# Side-chain substitutions in a minibinder against ArsD

The target was ArsD, the arsenical resistance operon trans-acting repressor from Lactobacillales: MKLELFEPAMCCETGICGPSFDRELIVIANIMQQLKDHPDIEVGRYNLAQNTQAFVENQTAIQLIHKEGKKVLPITIVDGQVVKTGAYPSPEEFTSYTKVDFSQIDHEHLMSE

The starting design was a 94-residue minibinder: GRQALREVRIMKRVFRYLKRETLKDLRRSQRKHKRYLKQLIKENKDKKDRKELKREMRDNSEMHDREIRDNKAFFKRHSKELEREEREAIAAIN

Structure prediction before any mutation:
């Protein structure tokens, strides 16, 4: 299966290189990294700043941006079908899309207070 | 034909929009990071720590400058390709 995530412009995948840490992006980066370890799952993560080529080559992403502007980002596409726009998927949604169990992953465990 | 011309013109509009928004977001991120590190430097009493924070601020600003430059070059290249595709689509109608 194939999961593609099209994201707003950012300097790095976790937002760590910005002035604040984005806890959601840290969870997303962890999930996407774990998915890379599954040989039956092809993942792509593309942001406007670092992966602009992927955006302009994807007609689905282009048409959505044309219709709704950048507020449609992030866009999640699973096997060519748009499954979510305007927000990142939750760990539960990633579990549903990929059949890999992320239901116990949350930002508190990754970010331990 | 006309369908191809319409599609190229939509792509040109999206390209201009993406260029503007990407560059705007990168510049905003650069300013936000610089402001944050300036505040940390102001609050820090240790000379060695301030020096490291200043280096980090410079490195981040240079990284943003590179990303901005690379994105400008990317959009310039693809705009030339889209202009060519538009000319070809117009020629195919006539």
């Amino acid at each position: 299966m194939k999961l593609e995530l099209f994201e707003p412009a950012m300097c790095c995948e976790t937002g760590i290189c910005g002035p604040s840490f984005d806890r959601e992006l840290i969870v997303i980066a962890n999930i996407m990294q774990q998915l890379k370890d599954h040989p039956d799952i092809e993942v792509g993560r593309y942001n406007l700043a670092q992966n602009t080529q992927a955006f302009v080559e994807n007609q689905t992403a282009i048409q959505l941006i044309h219709k709704e502007g950048k507020k449609v980002l992030p866009i999640t596409i699973v096997d060519g079908q748009v499954v979510k726009t305007g927000a990142y998927p939750s760990p539960e949604e990633f579990t549903s899309y990929t059949k890999v169990d992320f239901s116990q992953i949350d930002h508190e465990h990754l970010m331990s207070e | 034909g006309r369908q191809a011309l319409r599609e190229v013109r939509i792509m040109k509009r999206v390209f201009r929009y993406l260029k503007r928004e990407t560059l705007k977001d990168l510049r905003r991120s650069q300013r936000k990071h610089k402001r944050y590190l300036k505040q940390l430097i102001k609050e820090n009493k240790d000379k060695k720590d301030r020096k490291e924070l200043k280096r980090e601020m410079r490195d981040n600003s240079e990284m943003h400058d590179r990303e901005i430059r690379d994105n400008k070059a990317f959009f310039k290249r693809h705009s030339k390709e889209l202009e060519r595709e538009e000319r070809e689509a117009i020629a195919a109608i006539n």

The binder laid two helices across a site made of both helices and loops. Helix 1 ran from target I62, I65 and H66, past target K70 and L48, to the loop around target P19. Helix 2 met target C11 and C17, then target A49, T52, Q53 and V56.

All structures and outcomes described here were inferred from computation, and none was measured. Each trial was compared with the parent sequence, meaning the best design up to that point. Residues belong to the binder unless marked as the target's.

## Trial 1: R13->K/F15->S/L18->M/L37->Y

Once R13->K/F15->S/L18->M/L37->Y was made, the binder was predicted to grip the target far more tightly than the starting design did. All four positions lay in helix 1. L18 had touched target L48 and I65, and the longer, flexible methionine also reached target F55 and I62. Y37 gained a contact with target P19. S15 gave up target V56, which M11 picked up, while K13 only grazed target H66, as arginine had.

Better filling of a hydrophobic patch was a plausible reason, although no substitution was isolated. This variant became the parent sequence.

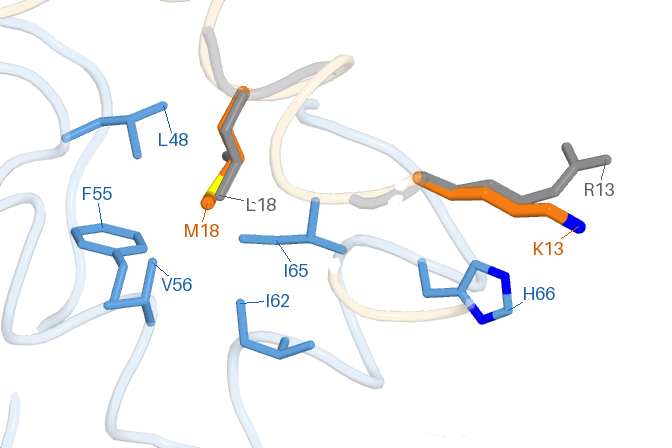
L18->M and R13->K are shown with target L48, F55, I62, I65 and H66, with old side chains gray, new ones orange and target residues blue. Only one of the repeated predictions is pictured each time, with dashes for its possible hydrogen bonds; a bond that most other predictions lack is treated as absent in the text.

## Trial 2: N71->W

With N71->W in helix 2, predicted affinity fell far below that of the parent sequence. N71 had rested against target A49 and hydrogen-bonded to its backbone. The variant could not be placed reliably, so its contacts were unknown, but a bulky indole probably could not reproduce the small amide's fit. The substitution was dropped.

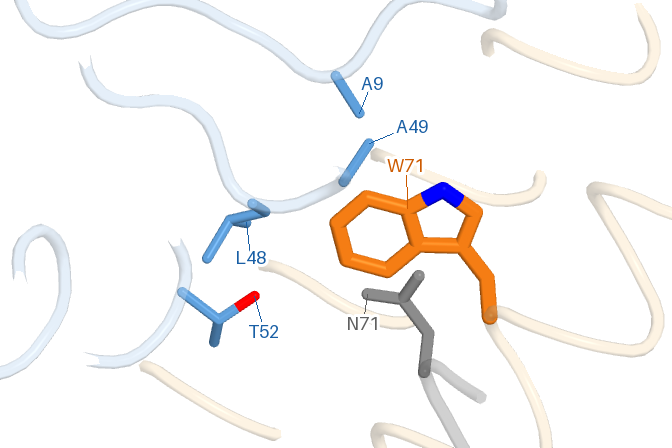
N71->W is shown with target A9, L48, A49 and T52.

## Trial 3: L40->F

Calculations indicated that L40->F was roughly neutral toward complex formation. Leucine and phenylalanine both met target P19 from helix 1. Contacts appeared elsewhere with target C11 and C17, while Y36 lost target P19, so the larger ring seemed to redistribute packing without net benefit. The parent sequence kept L40.

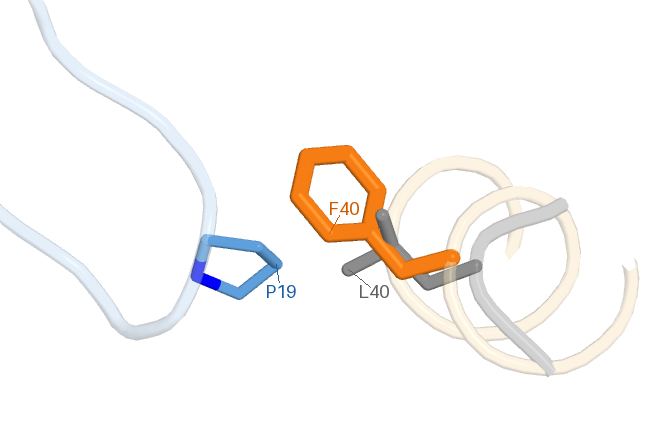
L40->F is shown with target P19.

## Trial 4: S15->A/M18->L/R27->Y/D59->E

In the model, S15->A/M18->L/R27->Y/D59->E left the binder holding the target less tightly. Positions 15, 27 and 59 had no lasting target contact before or after. Returning to leucine at 18 gave up target F55 and I62, and M11 lost target V56 and I62. This pointed to methionine's reach as useful, though the accompanying substitutions could also have mattered. None was kept.

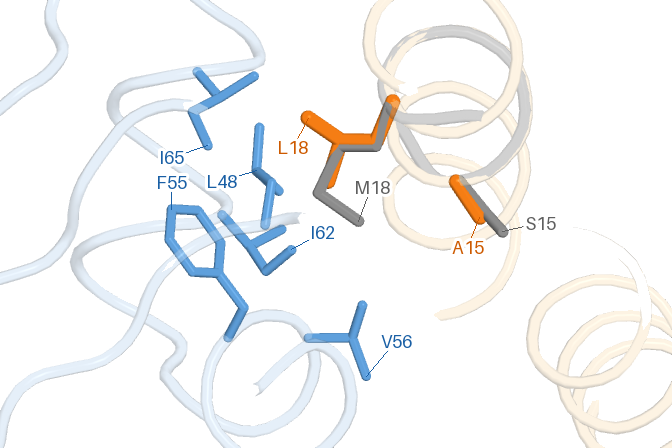
M18->L and S15->A are shown with target L48, F55, V56, I62 and I65.

## Trial 5: Y37->I

Y37->I appeared to have little effect on predicted binding. Tyrosine had leaned on target P19, whereas isoleucine found no stable partner. That contact therefore seemed dispensable, perhaps because Y36 and L40 also covered the proline. Y37 stayed.

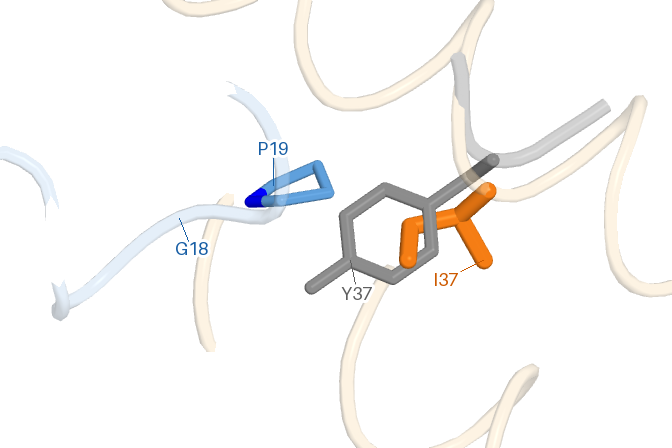
Y37->I is shown with target G18 and P19.

## Trial 6: M11->F/K13->N/Y17->F/T22->L

According to the prediction, M11->F/K13->N/Y17->F/T22->L made the binder far worse at holding the target. In the parent sequence, M11 had met target V56 and I62, K13 had brushed target H66, and T22 had sat against target L48 and A49. Y17 had covered target I65, G69 and K70 and hydrogen-bonded to that lysine's backbone.

No dependable model of the new complex emerged. Losing the tyrosine hydroxyl or crowding positions 11 and 22 could have been responsible, and the set was discarded.

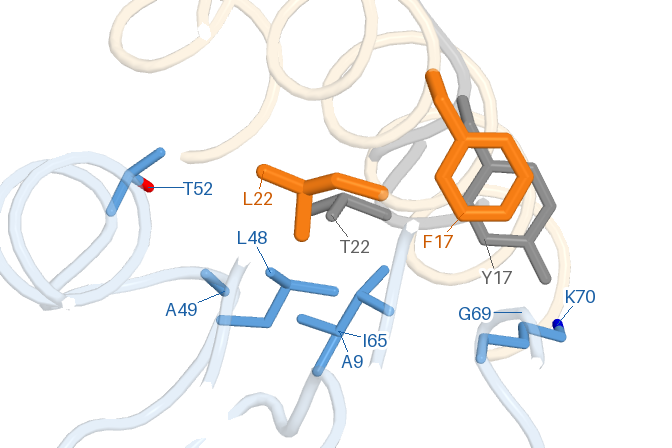
Y17->F and T22->L are shown with target L48, A49, I65, G69 and K70.

## Trial 7: I10->T/Y17->G/E21->D/D25->P

After I10->T/Y17->G/E21->D/D25->P, the binder was expected to grip more loosely than the parent sequence. T10 still touched target H66, but glycine lost everything Y17 had contacted. The salt bridges from positions 21 and 25 to target K70 disappeared, leaving D21 merely against the lysine and P25 against target A9. Glycine and proline also tend to destabilize helices, so both fold and interface may have suffered. The parent sequence stood.

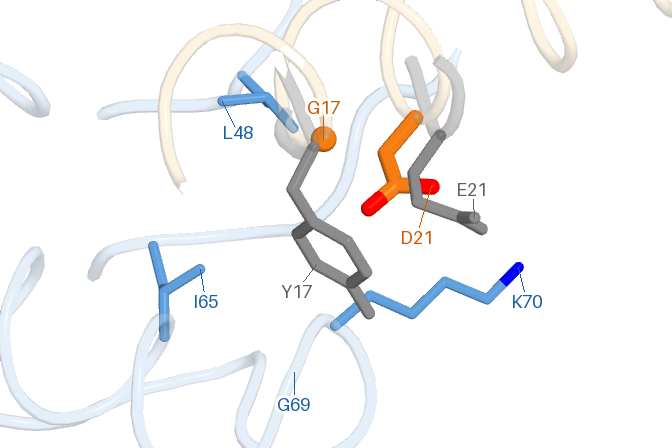
Y17->G and E21->D are shown with target L48, I65, G69 and K70.

## Trial 8: E21->D/D25->E/Y36->Q/Y37->M

With E21->D/D25->E/Y36->Q/Y37->M, computed affinity was lowered. D21 preserved its salt bridge to target K70, but E25 lost that pairing and lay against target A9. Q36 and M37 both retained target P19, although position 36 lost target S20 and M18 lost target I65. Exchanging the acids conserved charge, which suggested that their length mattered for pairing, but the cost could not be assigned to one substitution. None was carried forward.

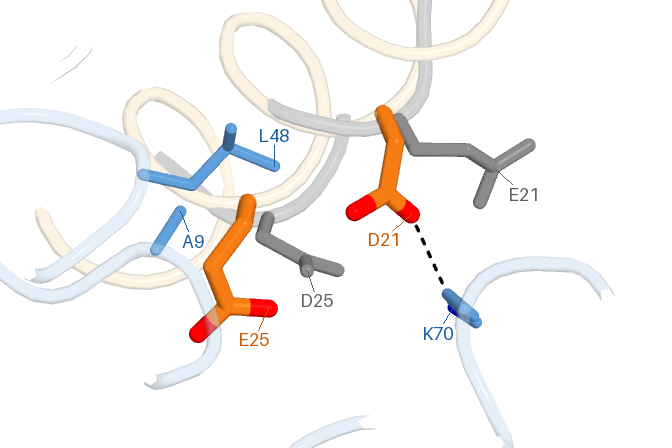
E21->D and D25->E are shown with target A9, L48 and K70.

## Trial 9: Y37->F

Calculations indicated that Y37->F neither favored nor disfavored the complex appreciably. Phenylalanine kept target P19 and added target G18, while H64 regained target C11. Together with the isoleucine result, this suggested that position 37 needed neither a hydroxyl nor an aromatic ring. The parent sequence was unchanged.

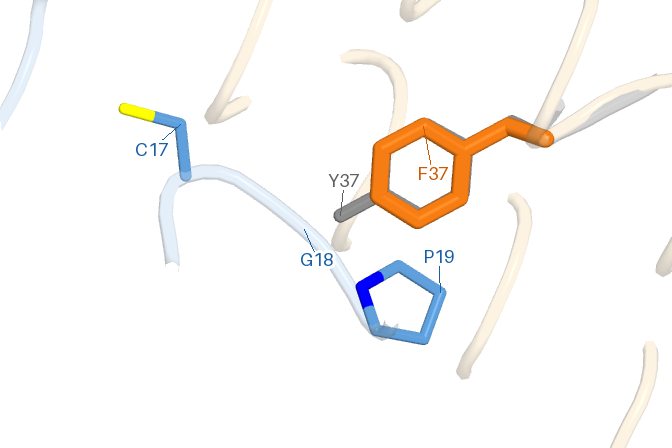
Y37->F is shown with target C17, G18 and P19.

## Trial 10: E67->V

E67->V in helix 2 was predicted to leave the binder bound more tightly. Glutamate had only skimmed target A49 and Q50, and valine did likewise while also brushing target C11. Elsewhere, T22 gained target A9, H64 gained target C11, and H33 hydrogen-bonded to the backbone of target S20.

Valine's own light contacts hardly explained the result. Removing an unpaired charge, which is costly to shield from water, may have let the neighboring surfaces settle together. V67 entered the parent sequence.

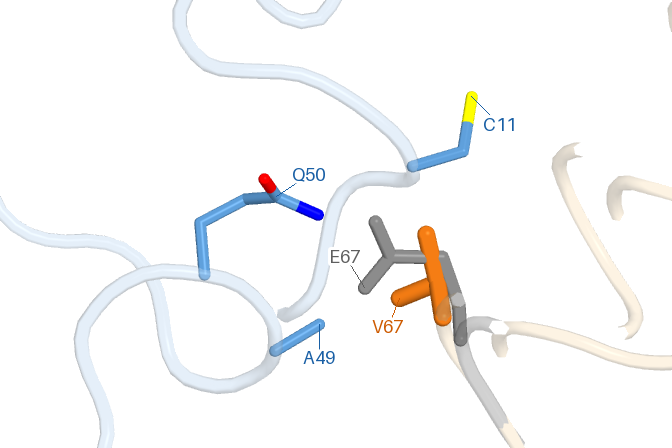
E67->V is shown with target C11, A49 and Q50.

## Trial 11: I10->N/V14->S/S29->I/Y36->W

I10->N/V14->S/S29->I/Y36->W appeared to impair modelled binding severely. N10 retained only a faint contact with target H66. V14 had nestled against target I62, I65 and H66, whereas serine lost target I65 and formed a hydrogen bond to the histidine. Position 29 remained peripheral, and W36 kept target P19 and S20.

M11 and M18 also lost some packing. Polar side chains on this hydrophobic face were a likely, though unseparated, cause. The set was dropped.

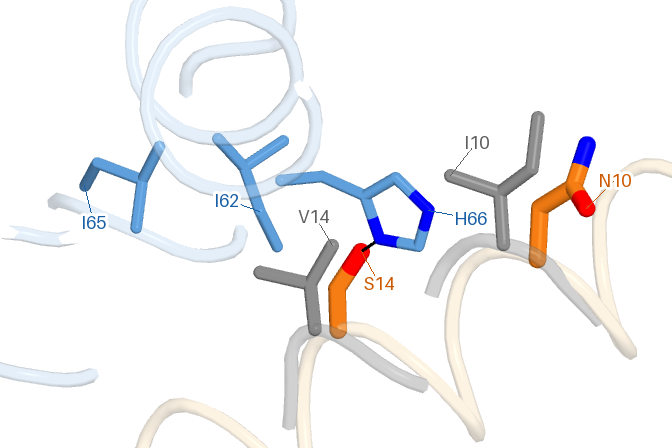
V14->S and I10->N are shown with target I62, I65 and H66.

## Trial 12: H78->R

According to the prediction, H78->R made the binder worse at holding the target. Both side chains touched target V56 from helix 2. The losses appeared on helix 1, where M11 left target V56 and I62, and M18 left target I62. The long, charged arginine may have disturbed that hydrophobic cluster indirectly. H78 was retained.

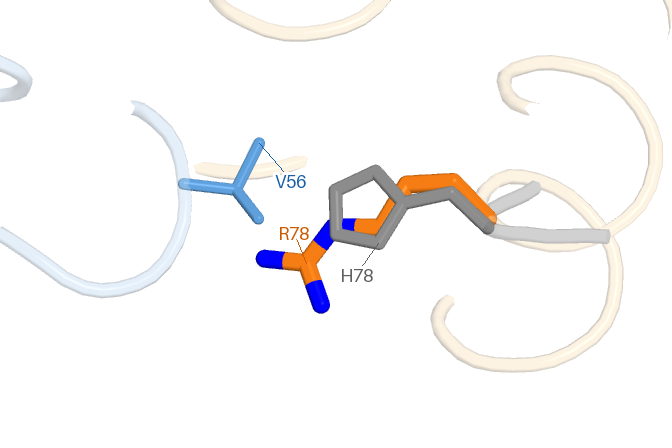
H78->R is shown with target V56.

## Trial 13: M63->V

Once M63->V was made, the modelled grip was about as tight as that of the parent sequence. Methionine had reached from helix 2 to target C11, which the shorter valine scarcely met, and H33 lost its hydrogen bond to target S20. Neither interaction seemed decisive. The parent sequence kept M63.

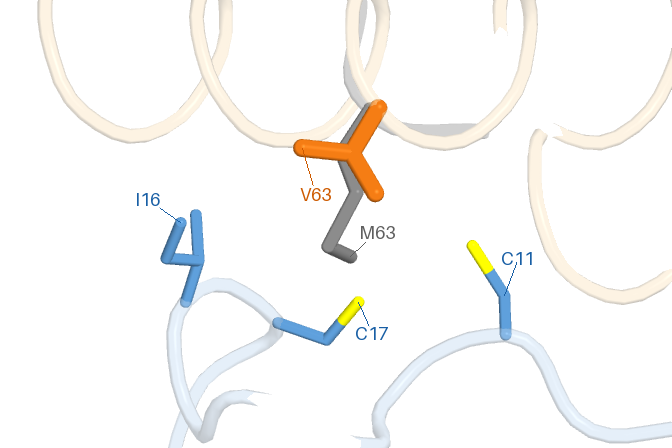
M63->V is shown with target C11, I16 and C17.

## Trial 14: E7->S

With E7->S, predicted affinity was essentially neither raised nor lowered. Neither residue made a persistent target contact from this early turn of helix 1, so there was apparently little at the interface to gain or lose. E7 stayed.

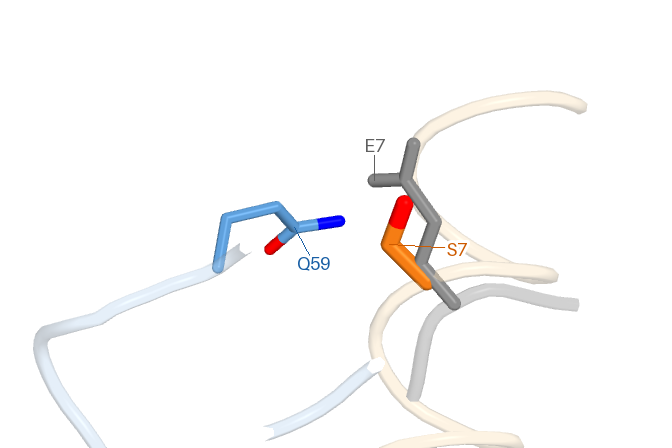
E7->S is shown with target Q59.

## Trial 15: R28->I

Calculations indicated that R28->I was about neutral toward complex formation. Arginine had placed a positive charge near target K70, and isoleucine removed it without making a contact of its own. Any repulsion was probably weak, perhaps softened by water and the nearby acids on helix 1. The substitution was not adopted.

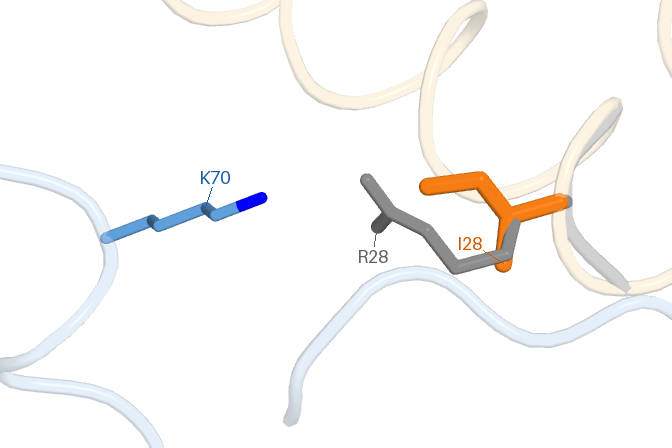
R28->I is shown with target K70.

## Trial 16: F74->W

In the model, F74->W left the binder attached about as tightly as before. Both rings spanned target T52, Q53 and V56 from helix 2. Tryptophan added a hydrogen bond to target Q53, while M18 lost target I62. These changes may have offset each other, or the new bond may have offered little over bonding to water. F74 remained.

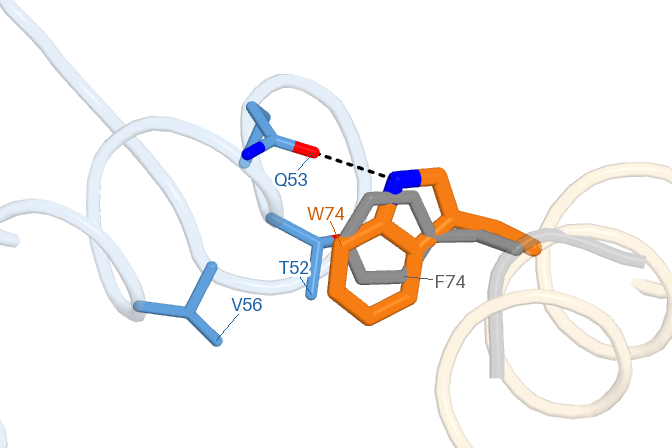
F74->W is shown with target T52, Q53 and V56.

## Trial 17: K13->R/K32->E/Y36->F/N71->E

K13->R/K32->E/Y36->F/N71->E appeared to weaken predicted binding greatly. Position 13 still grazed target H66, E32 lost a light touch on target S20, and F36 kept target P19 but lost target S20. E71 traded the backbone hydrogen bond to target A49 for a bond to target T52.

Unlike asparagine, a charged glutamate side chain cannot donate a hydrogen bond. A need for the small amide would also fit N71->W, although this trial did not isolate it. The set was discarded.

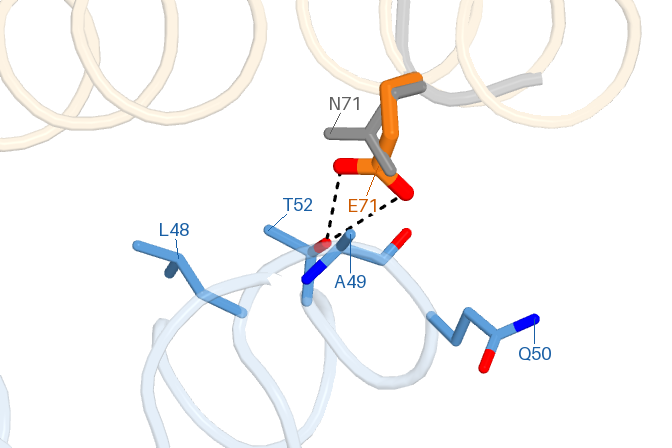
N71->E is shown with target L48, A49, Q50 and T52.

## Trial 18: F74->Q

According to the prediction, F74->Q made the binder poorer at holding the target. Glutamine hydrogen-bonded to the backbone and side chain of target T52 but gave up the ring's contacts with target Q53 and V56. Since tryptophan had been tolerated, broad aromatic coverage seemed more valuable here than added hydrogen bonds. F74 was kept.

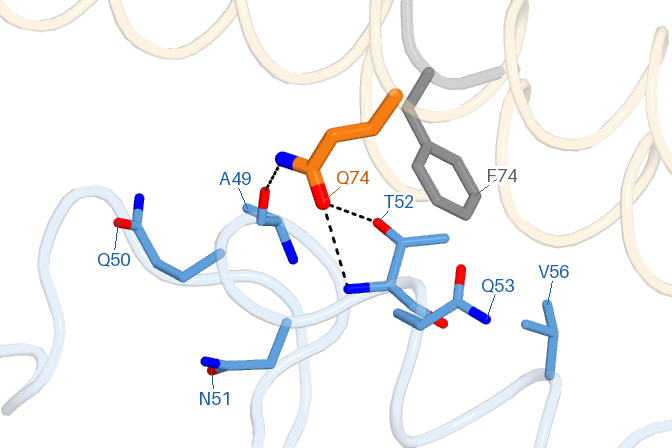
F74->Q is shown with target residues including T52, Q53 and V56.

## Trial 19: M18->I/D49->E/F74->W/S79->P

After M18->I/D49->E/F74->W/S79->P, the binder was expected to grip more loosely than the parent sequence. I18 retained target L48 but lost target I62 and I65. W74 made the same contacts as when it was tolerated alone, and positions 49 and 79 stayed off the target. H78 lost target V56, possibly because the adjacent proline distorted helix 2. Shorter reach at 18 and the proline were both plausible causes, and the parent sequence stood.

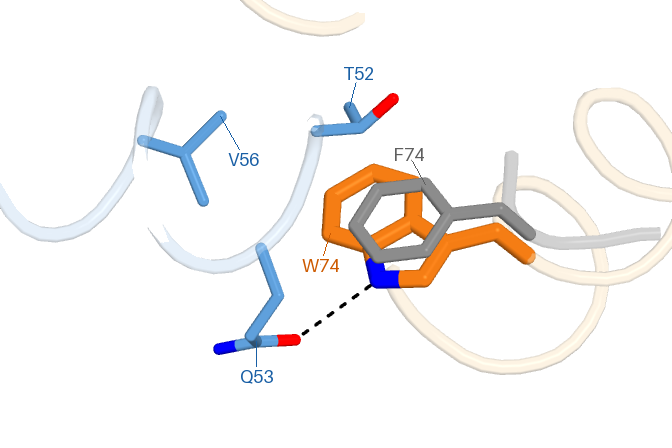
F74->W is shown with target T52, Q53 and V56.

## The resulting design

The best design overall came from trial 10 and carried R13->K/F15->S/L18->M/L37->Y/E67->V. It was predicted to bind far better than the starting design, with a confidently modelled interface.

Its sequence was: GRQALREVRIMKKVSRYMKRETLKDLRRSQRKHKRYYKQLIKENKDKKDRKELKREMRDNSEMHDRVIRDNKAFFKRHSKELEREEREAIAAIN

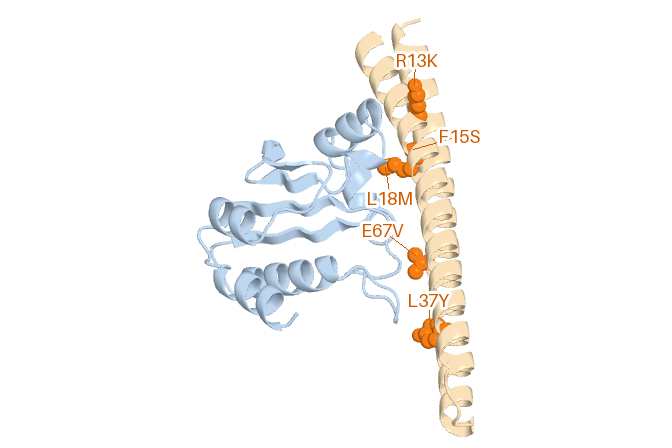
The whole complex is shown with the target pale blue, the binder pale orange and side chains that differ from the start as orange spheres.

## What ArsD wanted from a binder

On helix 1, the predictions favored a hydrophobic face of I10, M11, V14 and a long, flexible M18 against target L48, V56, I62, I65 and H66. They also favored keeping Y17, E21 and D25 around target K70, where they supplied a backbone hydrogen bond and salt bridges. These preferences rested on grouped substitutions, so each residue's share remained uncertain.

Single substitutions gave clearer evidence on helix 2. The predictions favored asparagine at 71 against the backbone of target A49, an aromatic ring at 74, histidine over arginine at 78, and valine over glutamate at 67. Positions 7, 28, 37, 40 and 63 tolerated the replacements tried there singly.

The predictions argued against great bulk at 71 and, less directly, against an acid there, shorter branched residues at 18, and glycine or proline within the helices. They also disfavored trading hydrophobic coverage for extra hydrogen bonds, most clearly at 74.